Side-chain choices in an antibody Fv against a MerR family regulator

The starting design is an antibody Fv modelled against a helical surface of a MerR family transcriptional regulator from Selenomonadaceae. Nothing here rests on binding measurements: every structure and effect is a prediction.

Target sequence: MHEELLDAGCSPACQAEYDALPDDAARLCYLKRHRRRLVDELHRQQEKLSCLDYMIFELEQRGKGRDIV

Starting design: VH: EVQLVQSGAEVKKPGESLKISCKGSGYFFTYYYIGWVRQMPGKGLEWMGYIYPGDSEIRYSEKFKVQVTISADKSISTAYLQWSSLKASDTAMYYCARGYKYLDKPERFDVWGQGTLVTVSS VL: DIVMTQTPLSLSVTPGQPASISCRSSQSVQDSYGNDLLHWYLQKPGQSPQLLIYEADFRDSGVPDRFSGSGSGTDFTLKISRVEAEDVGVYYCMQNFQGRITFGQGTKVEIK

The predicted pose of the binder on its target:
Amino acid sequence: MHEELLDAGCSPACQAEYDALPDDAARLCYLKRHRRRLVDELHRQQEKLSCLDYMIFELEQRGKGRDIV
Amino acid sequence: EVQLVQSGAEVKKPGESLKISCKGSGYFFTYYYIGWVRQMPGKGLEWMGYIYPGDSEIRYSEKFKVQVTISADKSISTAYLQWSSLKASDTAMYYCARGYKYLDKPERFDVWGQGTLVTVSS
Amino acid sequence: DIVMTQTPLSLSVTPGQPASISCRSSQSVQDSYGNDLLHWYLQKPGQSPQLLIYEADFRDSGVPDRFSGSGSGTDFTLKISRVEAEDVGVYYCMQNFQGRITFGQGTKVEIK
Repeated sequence: MHEELLDAGCSPACQAEYDALPDDAARLCYLKRHRRRLVDELHRQQEKLSCLDYMIFELEQRGKGRDIV
Repeated sequence: EVQLVQSGAEVKKPGESLKISCKGSGYFFTYYYIGWVRQMPGKGLEWMGYIYPGDSEIRYSEKFKVQVTISADKSISTAYLQWSSLKASDTAMYYCARGYKYLDKPERFDVWGQGTLVTVSS
Repeated sequence: DIVMTQTPLSLSVTPGQPASISCRSSQSVQDSYGNDLLHWYLQKPGQSPQLLIYEADFRDSGVPDRFSGSGSGTDFTLKISRVEAEDVGVYYCMQNFQGRITFGQGTKVEIK
């Protein structure tokens, strides 16, 4: 079990795939693809926060109340 | 729903000024870049520049950096493209588009405005 | 500026047949993390551009799987496995390496 891979969001299945690769060049390619996945996750979370902050702003402009919809 | 809504079509004469707008809704305006893209009649897409409304960072394409001004008013979620003196060669469709911010740079444009047709003729 | 060169510039396709569009950059658009900062857009007649493929080979949400992207560094390809009437329009590649954006000239796809 690689603690570094776990800290980078690599599940036990992901770690098994990494360990099964034949050489360091393949492992490097694998880690770069994992990085792309993490960046896509970051963008998804940013979109959620963006949507939430927009809803908060809209409610504040209405003054009081929680008239969402 | 995330939207970019642009101001309406413009018919102008050479030498006149113009400011067109792009209003974002459905998302937090200061979290994304806004880029401007020109399309001359029958031609392809040309990137003009972008602004990050969160801190007013602006970058222009070399071709356009002295021809237009890009700005934003984050209090009304609106970006602007502005000419001080229009030329006939400015006749084109102008799009705004939203891009993700990553490592202090814009990424791909994921949402586009409907376009503003600017016609400049004598 | 990084020049993006598309070929062909025009393409007539029988419905149901494949189409392939090439995009080449004047220098690598791959960042230090190995990401190819190359994207594909479709502009249907009378519409704004829409994102199809980002970072060379990722389909945007809602894009049919008949669209696929490939390539790396300077040489990229968009393929449509079976062209449909709704695929008509102009296809553009775009790069954003180092925060400087350029588009290819466009490839017009028509049904014959």

Residues are numbered sequentially along each chain, and binder residues carry the label VH or VL. CDR-H1 lies against the target from Gln46 to Asp53, while CDR-H3 covers the middle of the site around target His43. The VL domain meets the other end, at target Arg35, Arg36 and Asp40. Each trial is compared with the reference, the best design so far, which at first is the starting design.

Trial 1. VH F28R replaces a CDR-H1 phenylalanine that rests against target Ser50 and Asp53 and makes backbone hydrogen bonds with that serine. Predicted affinity is lower, and the reference stands. The variant cannot be placed reliably, so its contacts are unknown. A flat ring may suit this surface better than a flexible, charged chain, even with an acid nearby.

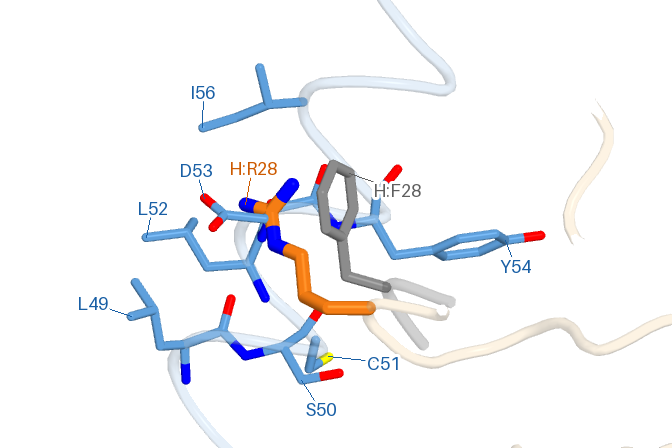
VH F28R laid onto the reference pose near target Ser50, Asp53 and Tyr54, with the old side chain gray, the new one orange and target residues blue. Each close-up shows one of several predicted models, with close polar atoms joined by dashes; the text follows the consensus of the predictions, so the two can differ.

Trial 2. VH Y31H changes a CDR-H1 tyrosine that lies across target Leu49, Ser50 and Asp53, with a hydrogen bond to the aspartate and a backbone hydrogen bond to target Gln46. The mutation is predicted to destabilize the complex and is dropped. No dependable pose emerges, but histidine is probably too short to reproduce both the packing and the bond to the aspartate.

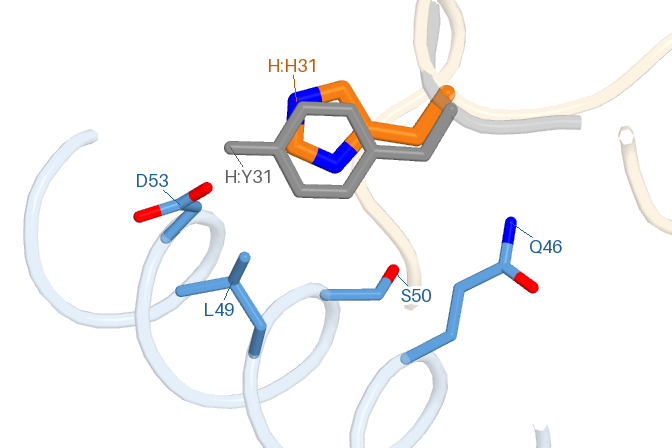
VH Y31H with target Gln46, Leu49, Ser50 and Asp53.

Trial 3. VL F58R puts a positive charge in CDR-L2, where phenylalanine leans on target Arg36. Predicted affinity is about the same, so the reference is retained. The arginine forms a salt bridge with target Asp40, but also lies against the like charge of target Arg36. Elsewhere, a backbone hydrogen bond to target Lys32 appears, and some packing on target His43 and Arg36 is lost. These gains and costs plausibly cancel.

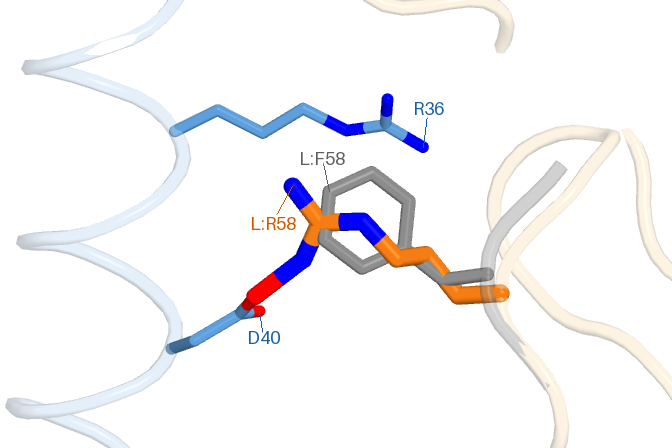
VL F58R with target Arg36 and Asp40.

Trial 4. VH Y31I substitutes a branched aliphatic side chain for the tyrosine that covers target Leu49 and Ser50 and bonds to target Asp53. The result is lower predicted affinity, and tyrosine stays. The new pose is too uncertain to interpret, though the outcome suggests that hydrophobicity alone is insufficient here.

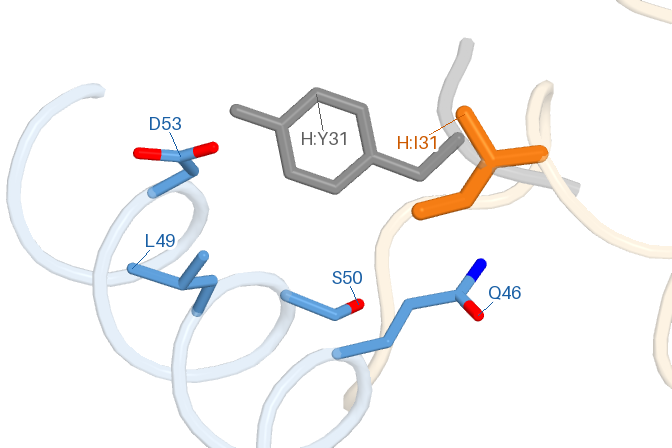
VH Y31I beside target Gln46, Leu49, Ser50 and Asp53.

Trial 5. VH Y102L/VL Y33F alters two tyrosines. VH Tyr102, in CDR-H3, hydrogen-bonds to target Arg35 and contacts target Val39, Leu42 and His43; VL Tyr33, in CDR-L1, lies against target Arg35. Predicted stability is essentially unchanged, and the pair is not adopted. The leucine keeps only the contact with target Val39, the phenylalanine still meets target Arg35, and VH Glu107 loses its packing against target His43. Both mutations could be neutral, or one could offset the other.

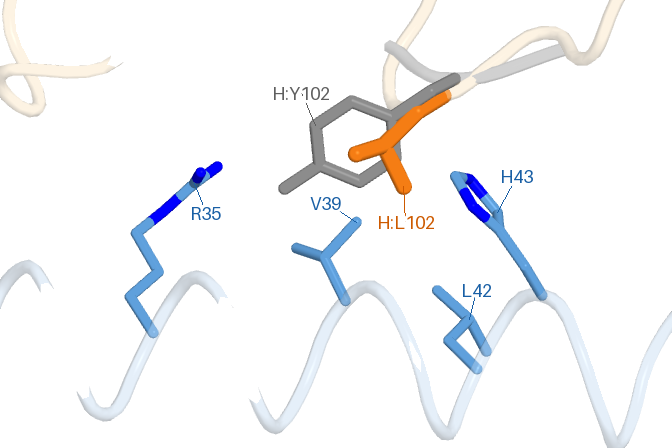
VH Y102L with target Arg35, Val39, Leu42 and His43.

Trial 6. VL E55D shortens a CDR-L2 glutamate that holds target Arg36 through a salt bridge and a backbone hydrogen bond. Predicted affinity stays level, leaving the reference in place. Aspartate keeps the bridge and packs against the arginine, but lacks the hydrogen bond and sits near the like charge of target Asp40. VL Asp57 also loses its bridge to target Arg36. Preserving the charge pair at the mutated position may be what makes these changes tolerable.

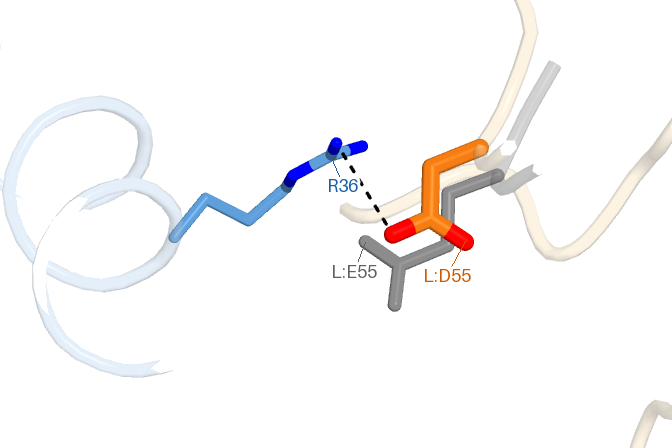
VL E55D with target Arg36.

Trial 7. VH Y31D/Y32L replaces neighbouring CDR-H1 tyrosines. The first spans target Gln46 to Asp53, and the second hydrogen-bonds to target Glu47 and touches target Ser50. Together the mutations are predicted to destabilize the complex, and neither is kept. There is no trustworthy model of the new contacts. An aspartate near target Asp53 could be repelled, and leucine has no hydroxyl for target Glu47, but the two effects cannot be separated.

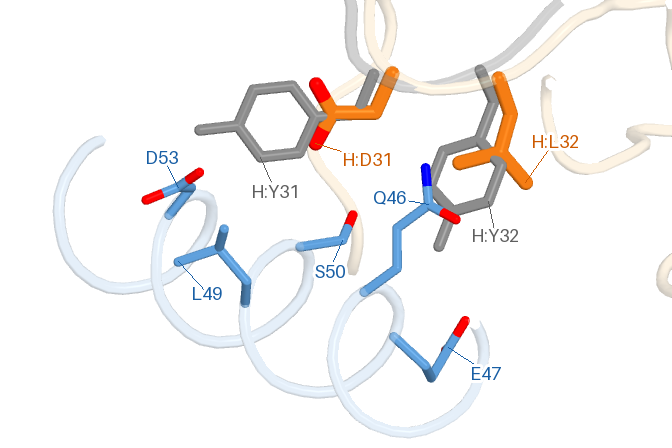
VH Y31D/Y32L with target Gln46, Glu47, Leu49, Ser50 and Asp53.

Trial 8. VH Y31G removes the side chain that contacts target Leu49, Ser50 and Asp53. Predicted affinity is lower, so the reference holds. The binding geometry is again unresolved. Since histidine, isoleucine and glycine all fall short, the position probably benefits from tyrosine's combination of a broad ring and a terminal hydroxyl.

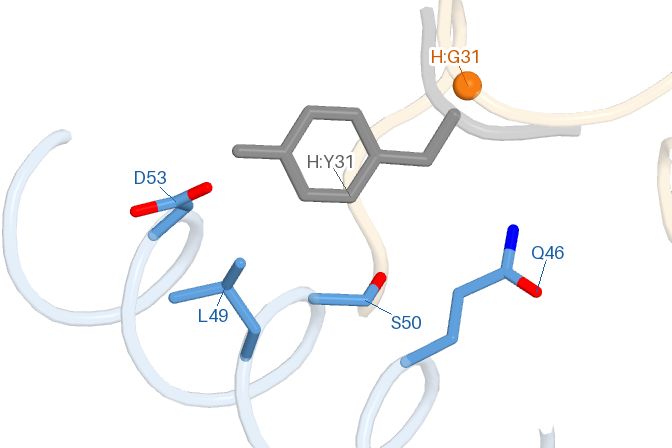
VH Y31G near target Gln46, Leu49, Ser50 and Asp53.

Trial 9. VL Y54W enlarges a framework tyrosine that both touches and hydrogen-bonds to target Asp40. This variant has lower predicted affinity and is set aside. Its placement on the target is uncertain. Tryptophan lacks the hydroxyl and may be too bulky for the space.

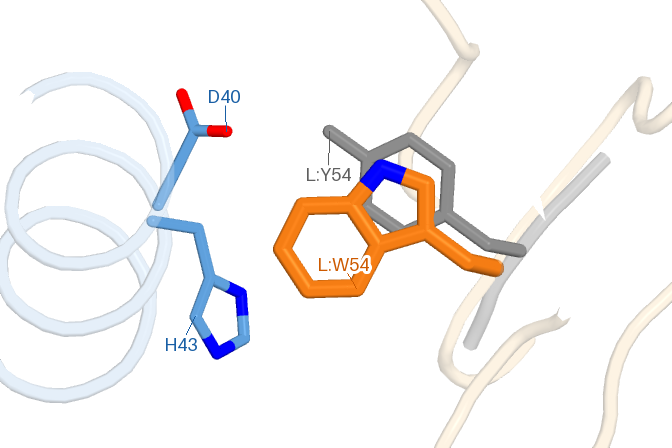
VL Y54W with target Asp40 and His43.

Trial 10. VH G26M/D110Q changes a CDR-H1 glycine that only grazes target Tyr54 and a CDR-H3 aspartate close to the like charge of target Glu47. The pair is predicted to stabilize the complex and becomes the reference. Methionine packs against target Tyr54, while glutamine makes little contact with target Glu47. VH Tyr32 gains packing on target Glu47 and VL Phe58 on target Arg33, although VH Glu107 loses it on target His43. Added hydrophobic contact and relief of repulsion are both plausible causes, and neither mutation can be credited alone.

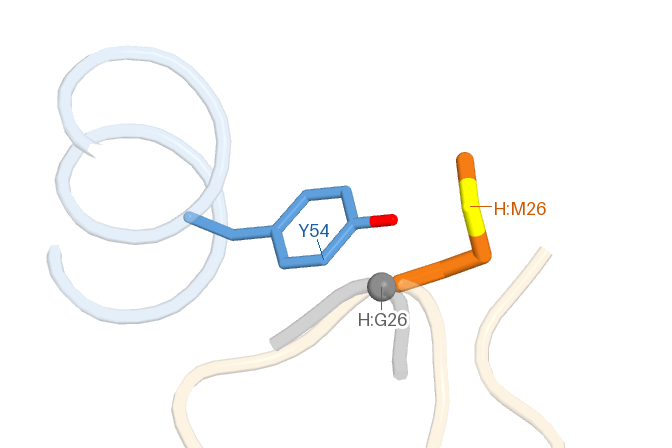
VH G26M with target Tyr54.

Trial 11. VL N35T exchanges a CDR-L1 asparagine that, in the current reference, merely brushes target Arg35 and Arg36. Predicted affinity is higher, and the mutation is carried forward. Threonine settles against target Arg36; its compact, methyl-bearing side chain probably fits the aliphatic stem of the arginine better than an amide does.

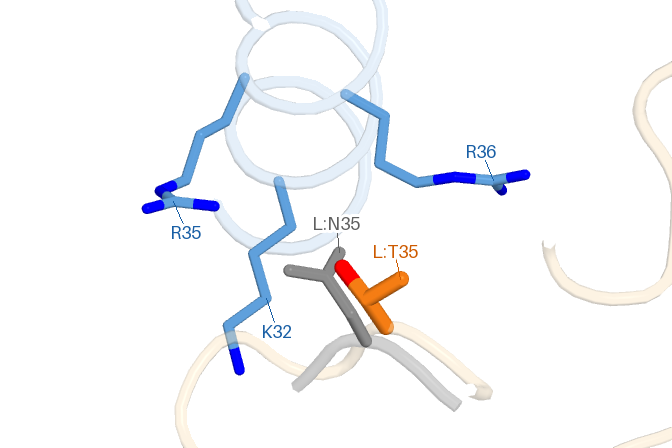
VL N35T with target Lys32, Arg35 and Arg36.

Trial 12. VH R98H replaces the CDR-H3 arginine that forms a salt bridge with target Glu47. The mutation is predicted to destabilize the complex greatly, and arginine is retained. Histidine makes no lasting target contact. VH Val2 and VH Tyr27 pick up packing, but VH Phe28 and VH Tyr31 lose backbone hydrogen bonds. Shorter and mostly uncharged, histidine likely cannot replace a bridge that also helps position CDR-H1.

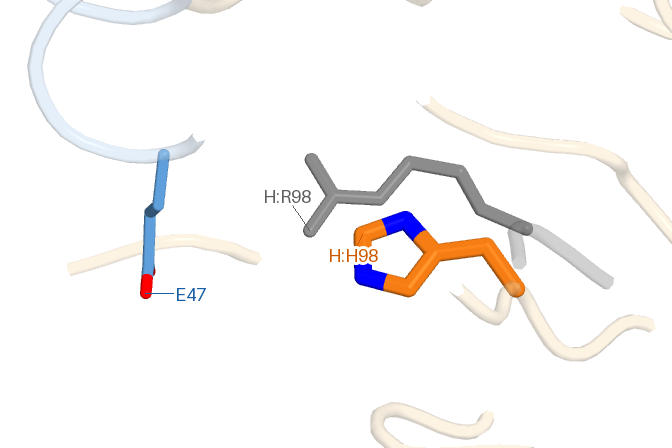
VH R98H with target Glu47.

Trial 13. VL Y33D puts an acid in place of the ring lying against target Arg35. Predicted affinity is much lower, and the mutation is discarded. Aspartate does touch that arginine and forms a salt bridge with it, but VL Glu55 loses its backbone hydrogen bond to target Arg36, and VH Tyr32 its packing on target Gln46. The charge pair may not repay the loss of the ring and the cost of stripping water from a carboxylate.

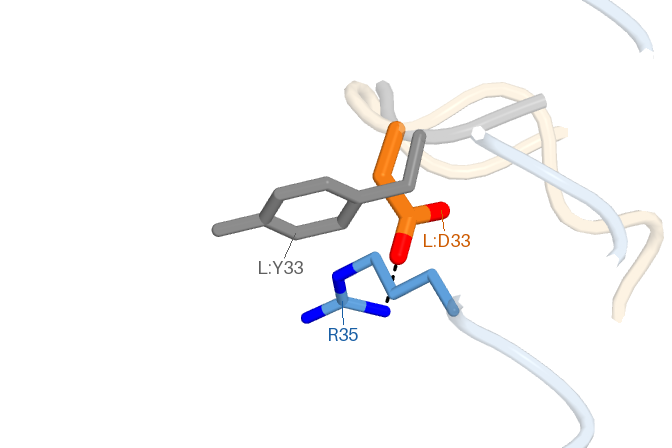
VL Y33D with target Arg35.

Trial 14. VL E55Y swaps in a ring for the glutamate that salt-bridges and hydrogen-bonds to target Arg36. The complex is predicted to be destabilized, so glutamate remains. Tyrosine offers that arginine only packing. VL Gly34 gains a backbone hydrogen bond to it, but VL Asp57 loses its bridge to it, and VL Phe58 loses contact with target Asp40. Given that aspartate is tolerated in trial 6, negative charge seems to be what matters here.

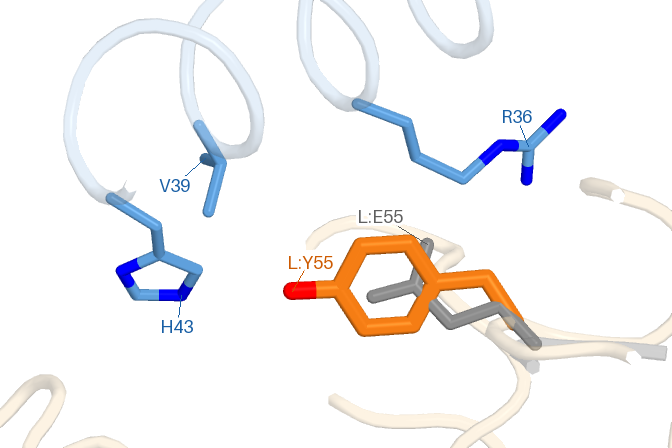
VL E55Y with target Arg36, Val39 and His43.

Trial 15. VL Y33F, now on its own, removes the hydroxyl from the tyrosine resting on target Arg35. Predicted affinity is higher, and this variant becomes the reference. Phenylalanine makes the same contact, so the contacts do not explain the gain. Together with trial 13, it suggests a preference for a nonpolar ring. VH Y102L may mask this benefit in trial 5, although the reference there is different.

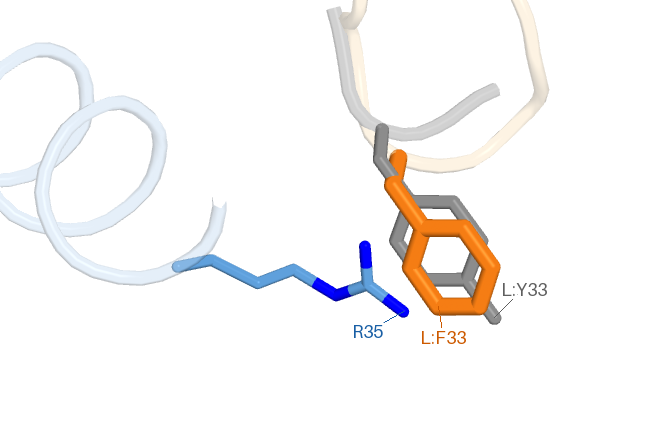
VL Y33F with target Arg35.

The best design overall combines VH G26M/D110Q with VL Y33F/N35T. Its predicted affinity is much higher than that of the starting design, and its interface is modelled with confidence.

Final design: VH: EVQLVQSGAEVKKPGESLKISCKGSMYFFTYYYIGWVRQMPGKGLEWMGYIYPGDSEIRYSEKFKVQVTISADKSISTAYLQWSSLKASDTAMYYCARGYKYLDKPERFQVWGQGTLVTVSS VL: DIVMTQTPLSLSVTPGQPASISCRSSQSVQDSFGTDLLHWYLQKPGQSPQLLIYEADFRDSGVPDRFSGSGSGTDFTLKISRVEAEDVGVYYCMQNFQGRITFGQGTKVEIK

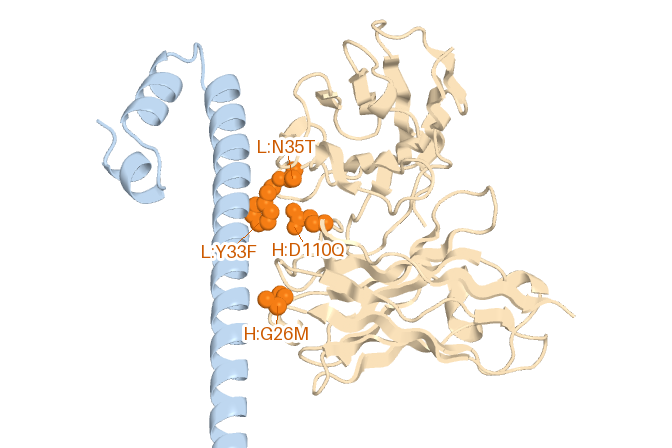
The whole final complex, with the target pale blue, the binder pale orange and the side chains from VH G26M/D110Q and VL Y33F/N35T as orange spheres.

At the target's basic end, the predictions favor a mixture of packing and charge: a nonpolar ring, VL Phe33, on target Arg35, and VL Thr35 with an acid at VL position 55 on target Arg36. In the middle, they favor VL Tyr54 bonded to target Asp40 and, especially, VH Arg98 paired with target Glu47. Around target Ser50 and Asp53, they favor the aromatic side chains of VH Phe28 and VH Tyr31. Hydrophobic VH Met26 by target Tyr54 and neutral VH Gln110 by target Glu47 are supported only as a pair.

The predictions argue against removing the charge of VH Arg98 or VL Glu55, shrinking VH Tyr31, or enlarging VL Tyr54. They also discourage trading the rings at VH position 28 and VL position 33 for charged side chains, even though the target offers an opposite charge beside each.